# An antibody Fv against a bacterial phasin domain-containing protein

The target is a bacterial phasin domain-containing protein, and the binder is an antibody Fv. All structures and binding effects described here are computed, and none has been measured.

Target sequence: MSGIDIDAIAGAMLAASKASLQQSWPKVKEYMSAEARKIALTFAQIETLKQQNKISETEAHVLFEMQKNASRAVLLAVKGMGMIAVEQAINAALGAVSEIVNGALGFALI

Starting design: VH: QVQLQESGPGLVKPSETLSVTCTVSGGSKSRSVIIWGWIRQPPGKGLEWIGSIFTSGPSYYNPSLKSRVTISVDTSKNQFSLKLSSVTAADTAVYYCARGPVTVLDWPSGSYWLGFYHWGQGTLVTVSS VL: DIQMTQSPSTLSASVGDSVTITCRASQSIDDDLAWYQQKPGKAPKLLIYKASNLESGVPSRFSGSGSGTEFTLTISSLQPDDFATYYCQQGDFLRATFGQGTKLEIK

Computed backbone of the complex, before any changes:
């Protein structure tokens, strides 16, 4: 049984991002929804590969950082979004799920 | 099944710090991400949200109380705590802890559900000289 | 900050009646609204989430509707157990603002 629930992880990330972005949320919400799903899917992929002994912790960090960087770039492309707001939203999203994700993986990915 | 129980001081003097602890019991290992909340209700009055926190994540506070409120979670003790400083008679209330899951309900919209499903029975804290 | 305003503050009705309670948000909250029932001396009970979805175990005579800034809770064919206080709650942000409450009393 997988410990990563994509809908739960994405939901928590969206709620925390919305709380961080406040007035900016309406302009970015569709982009953030897609990116939250991609990040949650990346966590689930890492869990699957770890259960199969096909990924090291270092490789997991690389996959996560690649997805995080891609998602940052998408959010920065949204008109009116600045670096500080995007970083704060991503950090709030990841903070909301870090215990569940790290617990499911058995190591500190986030 | 999850059970929440508040433990509080009963009586607090004005200007002191009110402290309430919520102990969580029951429930199985869950894939859900949980929002924890403190809500209070002055006698004969309505519900007032105090603050919320993800288990490991950021906390959120009612702006009218933010300067006086600290909320924390201790997962090793299954405890969710509230501290409210510099209390006055206006802080007399039943204090409830509550929690609920968050999840996406629909894709691609990303619509998600957030609400307090599990509540403690509440504990009355009276602020009086 | 989002203010939630309920009306009426008190509502008198008889068993078998149908009643409607209104909740208005000071700015749009899409469908992120919950309804709670509270009886004296008890904790609130979640009835409806996301404006119109009944929580498990809630009788179908309860229904919710609305989006944006205007929401309603309708209770059809009132039962004695339904006389209680009802609260709406904005759940759009992790700042869970409640309405002032509507007390439903037996006529």
């Amino acid at each position: 049984m997988s410990g990563i629930d994509i809908d739960a992880i994405a939901g928590a990330m969206l709620a925390a991002s919305k709380a961080s972005l406040q007035q900016s949320w309406p302009k970015v919400k569709e982009y953030m929804s897609a990116e939250a799903r991609k990040i949650a899917l990346t966590f689930a992929q890492i869990e699957t590969l770890k259960q199969q002994n096909k990924i090291s912790e270092t490789e997991a960090h690389v996959l996560f950082e690649m997805q995080k960087n891609a998602s940052r770039a998408v959010l920065l492309a949204v008109k009116g979004m600045g670096m500080i707001a995007v970083e704060q939203a991503i950090n709030a999203a990841l903070g909301a799920v870090s215990e569940i994700v790290n617990g499911a993986l058995g190591f500190a990915l986030i | 099944q999850v059970q929440l129980q508040e433990s509080g001081p009963g009586l607090v003097k004005p200007s002191e710090t009110l402290s309430v602890t919520c102990t969580v019991s029951g429930g199985s290992k869950s894939r859900s991400v949980i929002i924890w909340g403190w809500i209070r209700q002055p006698p004969g009055k309505g519900l007032e949200w105090i603050g919320s926190i993800f288990t490991s994540g950021p906390s959120y506070y009612n702006p009218s109380l933010k300067s006086r409120v600290t909320i924390s979670v201790d997962t090793s003790k299954n405890q969710f705590s509230l501290k409210l400083s510099s209390v006055t008679a206006a802080d007399t209330a039943v204090y409830y802890c509550a929690r609920g899951p968050v999840t996406v309900l629909d894709w691609p919209s990303g619509s998600y559900w957030l609400g307090f499903y599990h509540w403690g029975q509440g504990t009355l804290v009276t602020v009086s000289s | 900050d989002i203010q939630m305003t309920q009306s009426p503050s008190t509502l008198s009705a008889s068993v078998g009646d149908s009643v409607t309670i209104t909740c208005r948000a000071s700015q749009s909250i899409d469908d992120d609204l919950a309804w709670y029932q509270q009886k004296p001396g008890k904790a609130p009970k979640l009835l409806i989430y996301k404006a119109s979805n009944l929580e498990s175990g809630v009788p179908s005579r309860f229904s919710g509707s609305g989006s944006g800034t205007e929401f309603t809770l309708t209770i059809s064919s009132l039962q004695p157990d339904d006389f209680a206080t009802y609260y709406c709650q904005q759940g759009d942000f992790l700042r869970a603002t409640f309405g002032q409450g509507t007390k439903l009393e037996i006529k």

Numbering is sequential along each chain, rather than following an antibody scheme.

The starting Fv lies along an alanine-rich target helix. VH V33, F54, V102 and Y112 and VL L94 cover target G11 to A19, while VL D32 and D92 form salt bridges with target K18. CDR-H2 also reaches target A96 and E99, and CDR-H3 hydrogen-bonds to target D7 and S33.

## Around the helix face

Trial 1 combines VH T55K with VL L94R. VH T55 grazes target E99, and VL L94 rests on target A15 and A19. The predicted affinity trails that of the starting design by a wide margin. No reliable pose emerges, so the new contacts are unknown. A charged arginine plausibly suits the alanine surface poorly, but either mutation could be responsible.

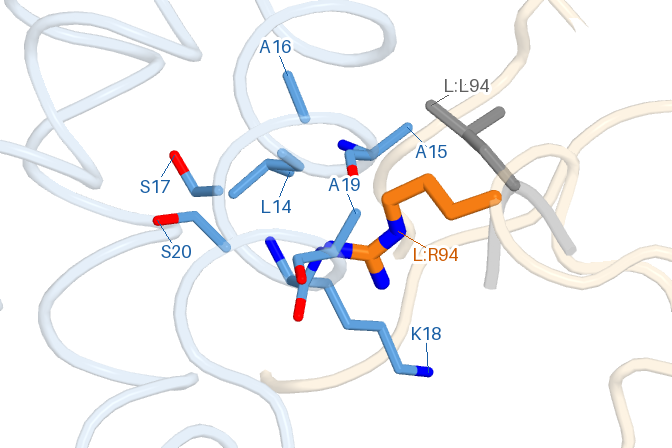
VL L94R near target A15 and A19, laid onto the earlier pose, with the old side chain gray, the new one orange and target residues blue. In every panel, a dashed line is a polar contact in that particular model; a bond that most other predictions lack is treated as absent in the text.

Trial 2 makes VH G110F in CDR-H3, where the glycine lightly touches target L14 and S33. The variant is predicted to be a weaker binder than the starting design. The phenylalanine packs against target S33, but the hydrogen bond from the VH S109 backbone to that serine disappears. The ring may displace the loop.

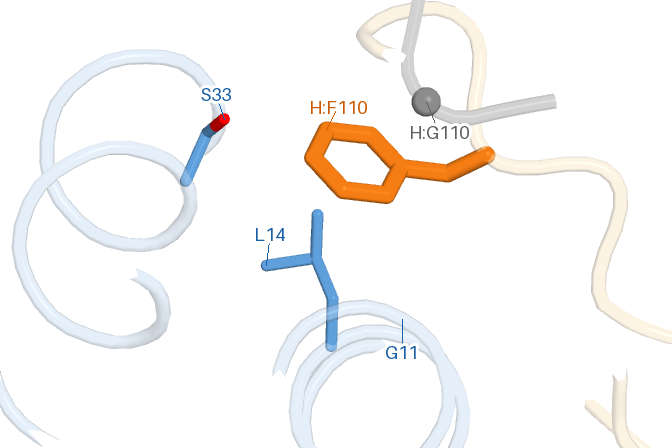
VH G110F near target G11, L14 and S33, with the old binder laid onto the new pose.

Trial 3 tests VH R31Q/Y112W. VH R31 lies against target G3, and VH Y112 against target L14 and A15. The modelled complex binds less tightly than the starting one. The tryptophan extends its contacts to target K18 and W25, while the glutamine only brushes the target and VH S109 again loses its hydrogen bond. Those losses may outweigh the added aromatic surface.

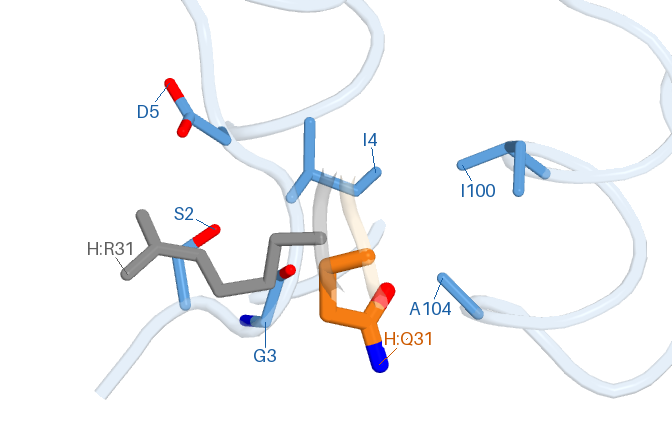
VH R31Q near target G3, I100 and A104.

## CDR-H2 and the target's A92 to E99 stretch

Trial 4 makes VH P58Q, replacing a proline that just reaches target G95 and A96. Introduced into the binder, it improves the predicted affinity. The glutamine hydrogen-bonds to the backbone of target A92 and packs against A92 and G95. Such small residues leave the helix backbone accessible, which probably favors a long polar side chain. This variant becomes the best design so far.

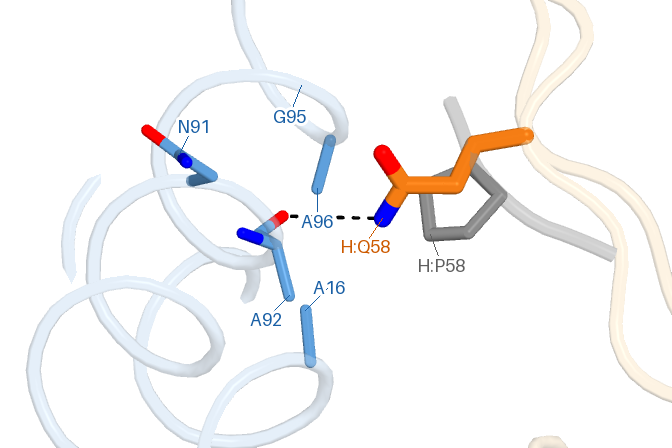
VH P58Q near target A92, G95 and A96.

Trial 5 tests VH T55S/Q58V/G110S. VH T55 now packs against target E99, VH Q58 holds target A92 and G95, and VH G110 skims target L14 and S33. Predicted binding falls far below that of the best design so far. The valine makes no lasting contact and both serines touch only lightly. Losing the glutamine's hydrogen bond is a likely contributor, though VH V104 and VL L94 also lose contacts.

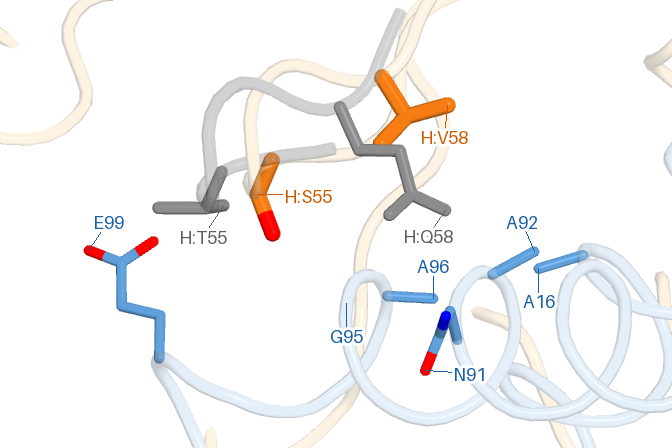
VH Q58V and T55S near target A92, G95 and E99.

Trial 6 pairs VH T55L with VL D92Y. VH T55 sits against target E99, while VL D92 by now only grazes target A15 and K18. Introduced into the best design so far, the pair produces a predicted gain in binding. The leucine keeps the E99 contact and the tyrosine packs against K18. Both may cover the hydrocarbon stems of these charged residues, but their shares cannot be separated. CDR-H3 also shifts, bringing VH S111 onto target G11 and L14. Both mutations are carried forward.

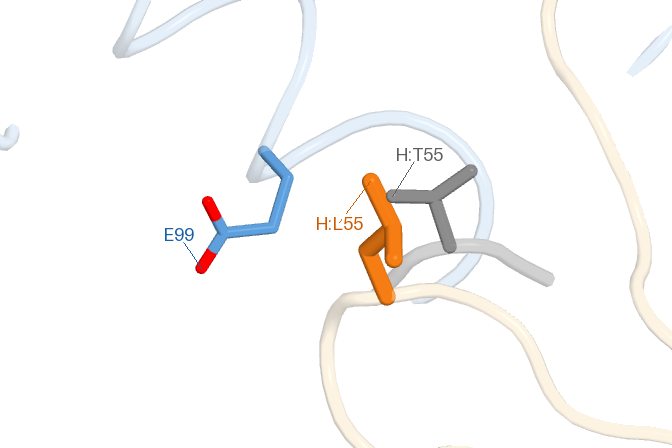
VH T55L beside target E99.

## CDR-L3 and CDR-H3

Trial 7 makes VL F93I, where the phenylalanine spans target K18, A19 and Q22. The predicted affinity trails that of the best design so far. The isoleucine barely reaches K18, and VH V104 and S111 lose contacts too. A smaller, branched side chain probably cannot cover the stretch that the flat ring does.

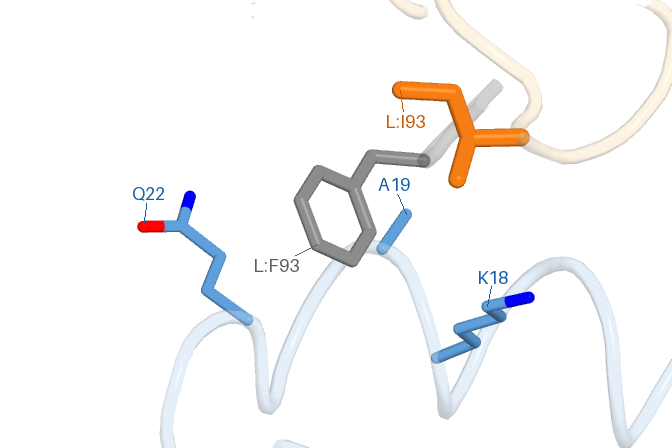
VL F93I near target K18, A19 and Q22.

Trial 8 combines VH V104L with VL F93I. VH V104 rests on target G11, and VL F93 on target K18, A19 and Q22. This variant is predicted to be a much weaker binder than the best design so far. The leucine packs against target D7 and A10 and makes a backbone hydrogen bond with D7, while the isoleucine retains only K18. The loss exceeds that from VL F93I alone, so the leucine appears unhelpful in this setting despite its contacts.

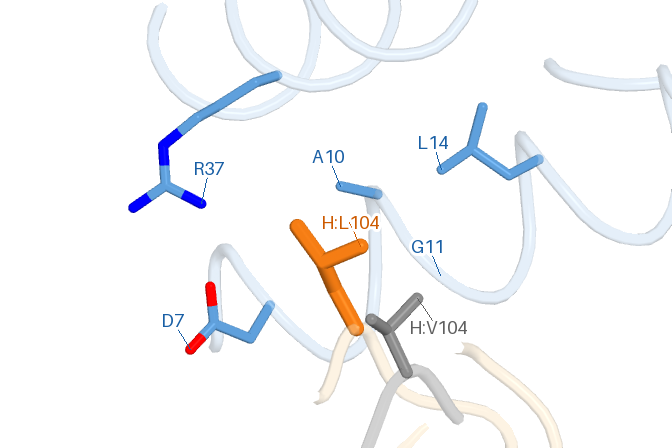
VH V104L near target D7, A10 and G11.

## CDR-H1 and its surroundings

Trial 9 makes VH V33T, at a valine that sits on target A12. The modelled complex binds less tightly than that of the best design so far. The threonine keeps A12, reaches target I100 and hydrogen-bonds to the backbone of target A8, while VL R95 loses its bond to the target A19 backbone. Burying a hydroxyl in this nonpolar patch may cost more than the new bond repays.

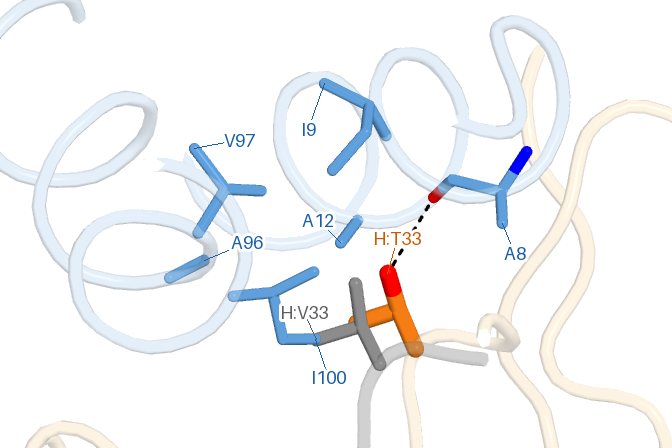
VH V33T near target A8, A12 and I100.

Trial 10 tests VH K29D/R31M/V104K. VH K29 has no stable contact, VH R31 hydrogen-bonds to the target G3 backbone and packs against target D5, and VH V104 touches target G11. Together the mutations compromise the predicted affinity. The methionine lies along target G3 to D5 without the hydrogen bond, and neither the aspartate nor the lysine engages the target. The lost bond and the lost G11 packing could both matter.

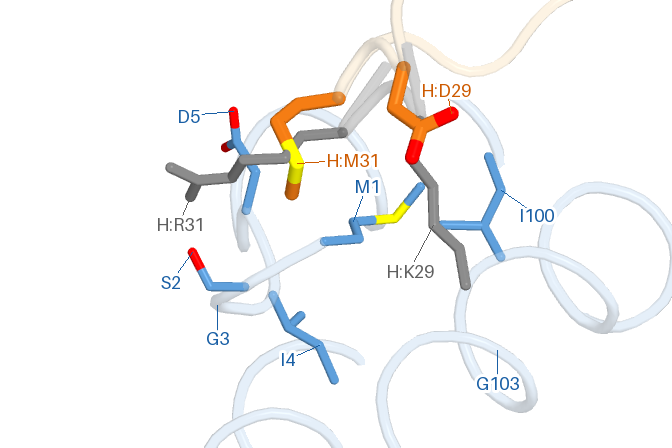
VH R31M and K29D near target G3, I4 and D5.

Trial 11 tests VH K29P/S30I/F54L. VH K29 makes no lasting contact, VH S30 brushes target I100, and VH F54 lies on target A96. Predicted binding falls far short of the best design so far. Each new residue has the same partners as the old, but VH R31, VH S56 and VL L94 lose contacts. Altered loop shape or the missing ring might explain this, though the contacts do not settle it.

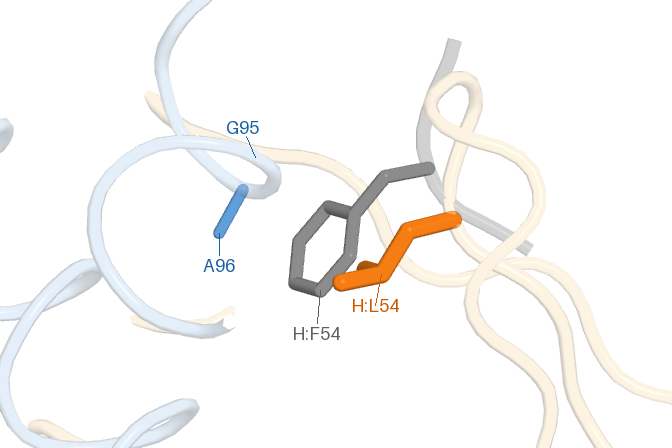
VH F54L beside target G95 and A96.

## CDR-H3 and neighboring loops

Trial 12 makes VH S111V, where the serine packs against target G11 and L14. Introduced into the best design so far, it produces a predicted loss in binding. The valine keeps both partners and adds target A15, so the contacts do not explain the loss. A branched side chain may crowd this spot or strain the loop.

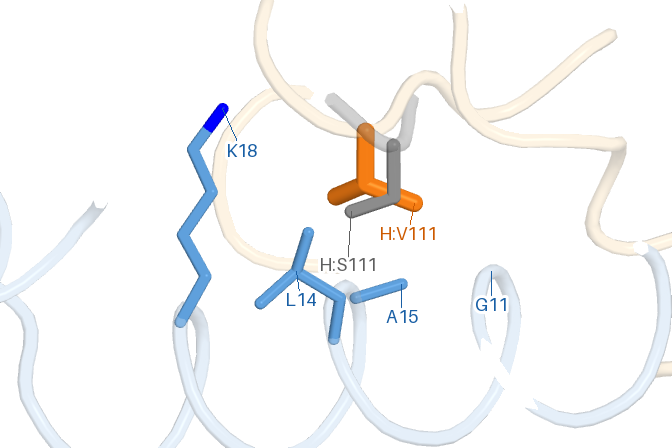
VH S111V near target G11, L14 and A15.

Trial 13 makes VH S111A, replacing the same serine on target G11 and L14. The predicted affinity about equals that of the best design so far, and the serine stays. The alanine has no steady contact, but VH Y112 picks up target L14. Small size seems to matter more here than the hydroxyl.

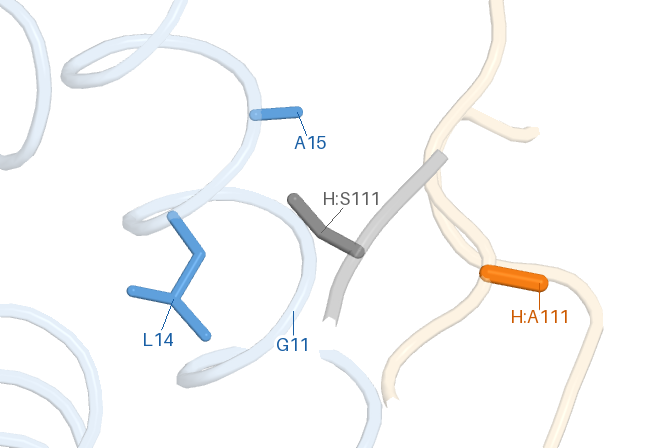
VH S111A near target G11, L14 and A15.

Trial 14 tests VH R31N/W107Y. VH R31 holds target G3 and D5, and VH W107 rests on target A10. The variant is predicted to be a weaker binder than the best design so far. The tyrosine touches target A10, L14 and R37 and hydrogen-bonds to the target S33 backbone, but the asparagine barely reaches the target. Every variant lacking VH R31 has fared worse, which suggests its reach is useful, although it was never changed alone.

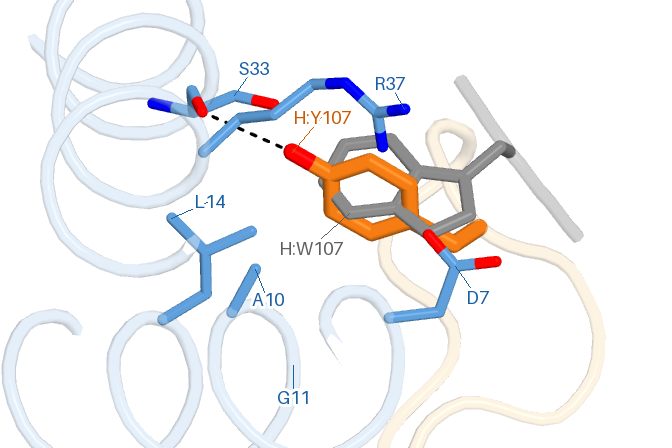
VH W107Y near target A10, L14, S33 and R37.

Trial 15 pairs VH F54L with VL Y92W. VH F54 lies on target A96, and VL Y92 on target K18. The complex is predicted to bind far less tightly than that of the best design so far. No dependable pose is available to show why. Both variants carrying VH F54L fare badly, hinting that the ring matters, but the bulkier tryptophan could also contribute.

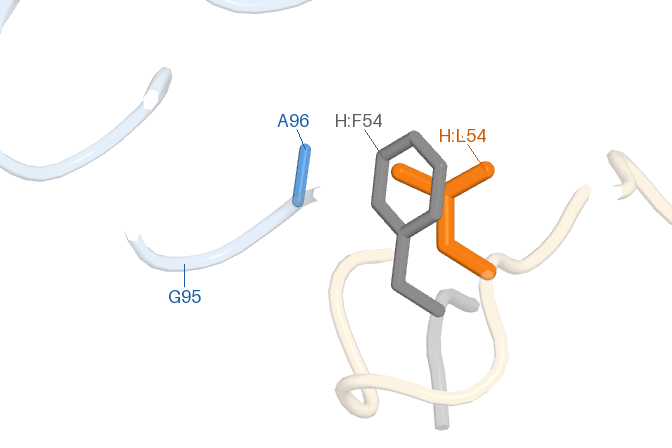
VH F54L beside target G95 and A96.

Trial 16 tests VH I34Y/V104L/W107P. VH I34 has no stable target contact, VH V104 touches target G11, and VH W107 touches target A10. Introduced into the binder, the combination improves the predicted affinity. The leucine packs against target D7, neither the tyrosine nor the proline holds the target, and VH Y112 takes over target L14 from VH S111. The contacts do not explain the gain. Since VH V104L appeared unhelpful in trial 8, its partners may reshape or stiffen the loops to suit it. All three are kept.

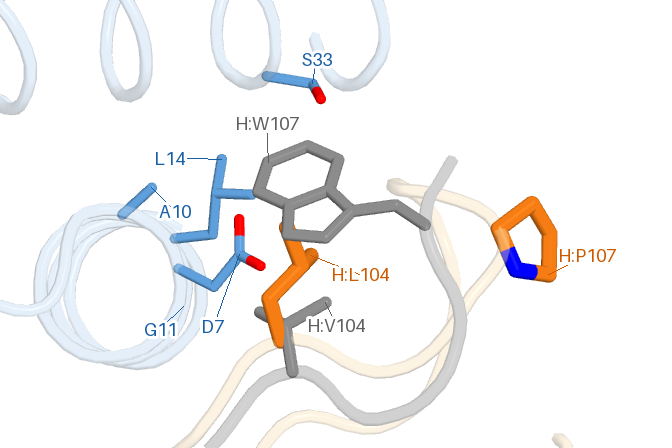
VH V104L and W107P near target D7, A10 and G11.

## The complete interface

The trial 16 variant is the best overall, carrying VH I34Y/T55L/P58Q/V104L/W107P and VL D92Y. It is predicted to bind far better than the starting design, with a confidently modelled interface.

Final design: VH: QVQLQESGPGLVKPSETLSVTCTVSGGSKSRSVYIWGWIRQPPGKGLEWIGSIFLSGQSYYNPSLKSRVTISVDTSKNQFSLKLSSVTAADTAVYYCARGPVTLLDPPSGSYWLGFYHWGQGTLVTVSS VL: DIQMTQSPSTLSASVGDSVTITCRASQSIDDDLAWYQQKPGKAPKLLIYKASNLESGVPSRFSGSGSGTEFTLTISSLQPDDFATYYCQQGYFLRATFGQGTKLEIK

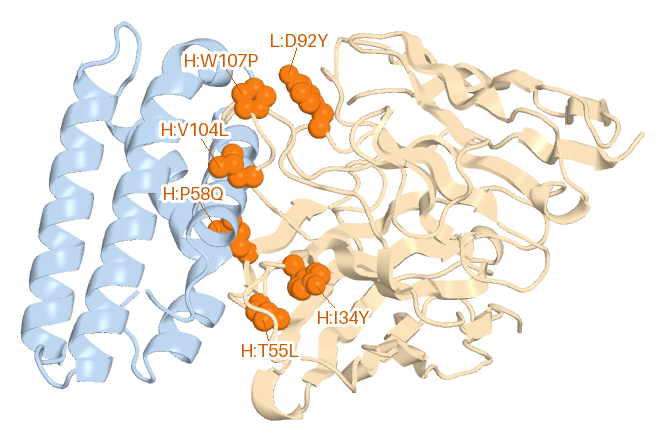
The whole final complex, with the target pale blue, the binder pale orange and side chains that differ from the start as orange spheres.

## What the target wants from a binder

Along the alanine-rich helix from target A8 to A19, the predictions favor nonpolar cover from VH V33, V102 and Y112 and VL L94. Target K18 is held by salt bridges from VL D30 and D32 and by aromatic packing from VL Y92 and F93, the latter also spanning target A19 and Q22.

On the A92 to E99 stretch, they favor VH Q58 bonding to exposed target backbone, the clearest single gain, supported by VH S56. VH F54 and L55 supply nonpolar packing on target A96 and E99, and the long VH R31 reaches target G3 and D5, though evidence for these three comes from combined mutations.

The predictions favor keeping VH 110 a glycine and VH 111 small. They argue against a hydroxyl at VH 33, against replacing the ring at VL 93 with isoleucine and, less certainly, against leucine at VH 54 or charge at VL 94 and VH 104. Extra contacts alone are a poor guide, since several variants gain them and are still predicted to bind more weakly.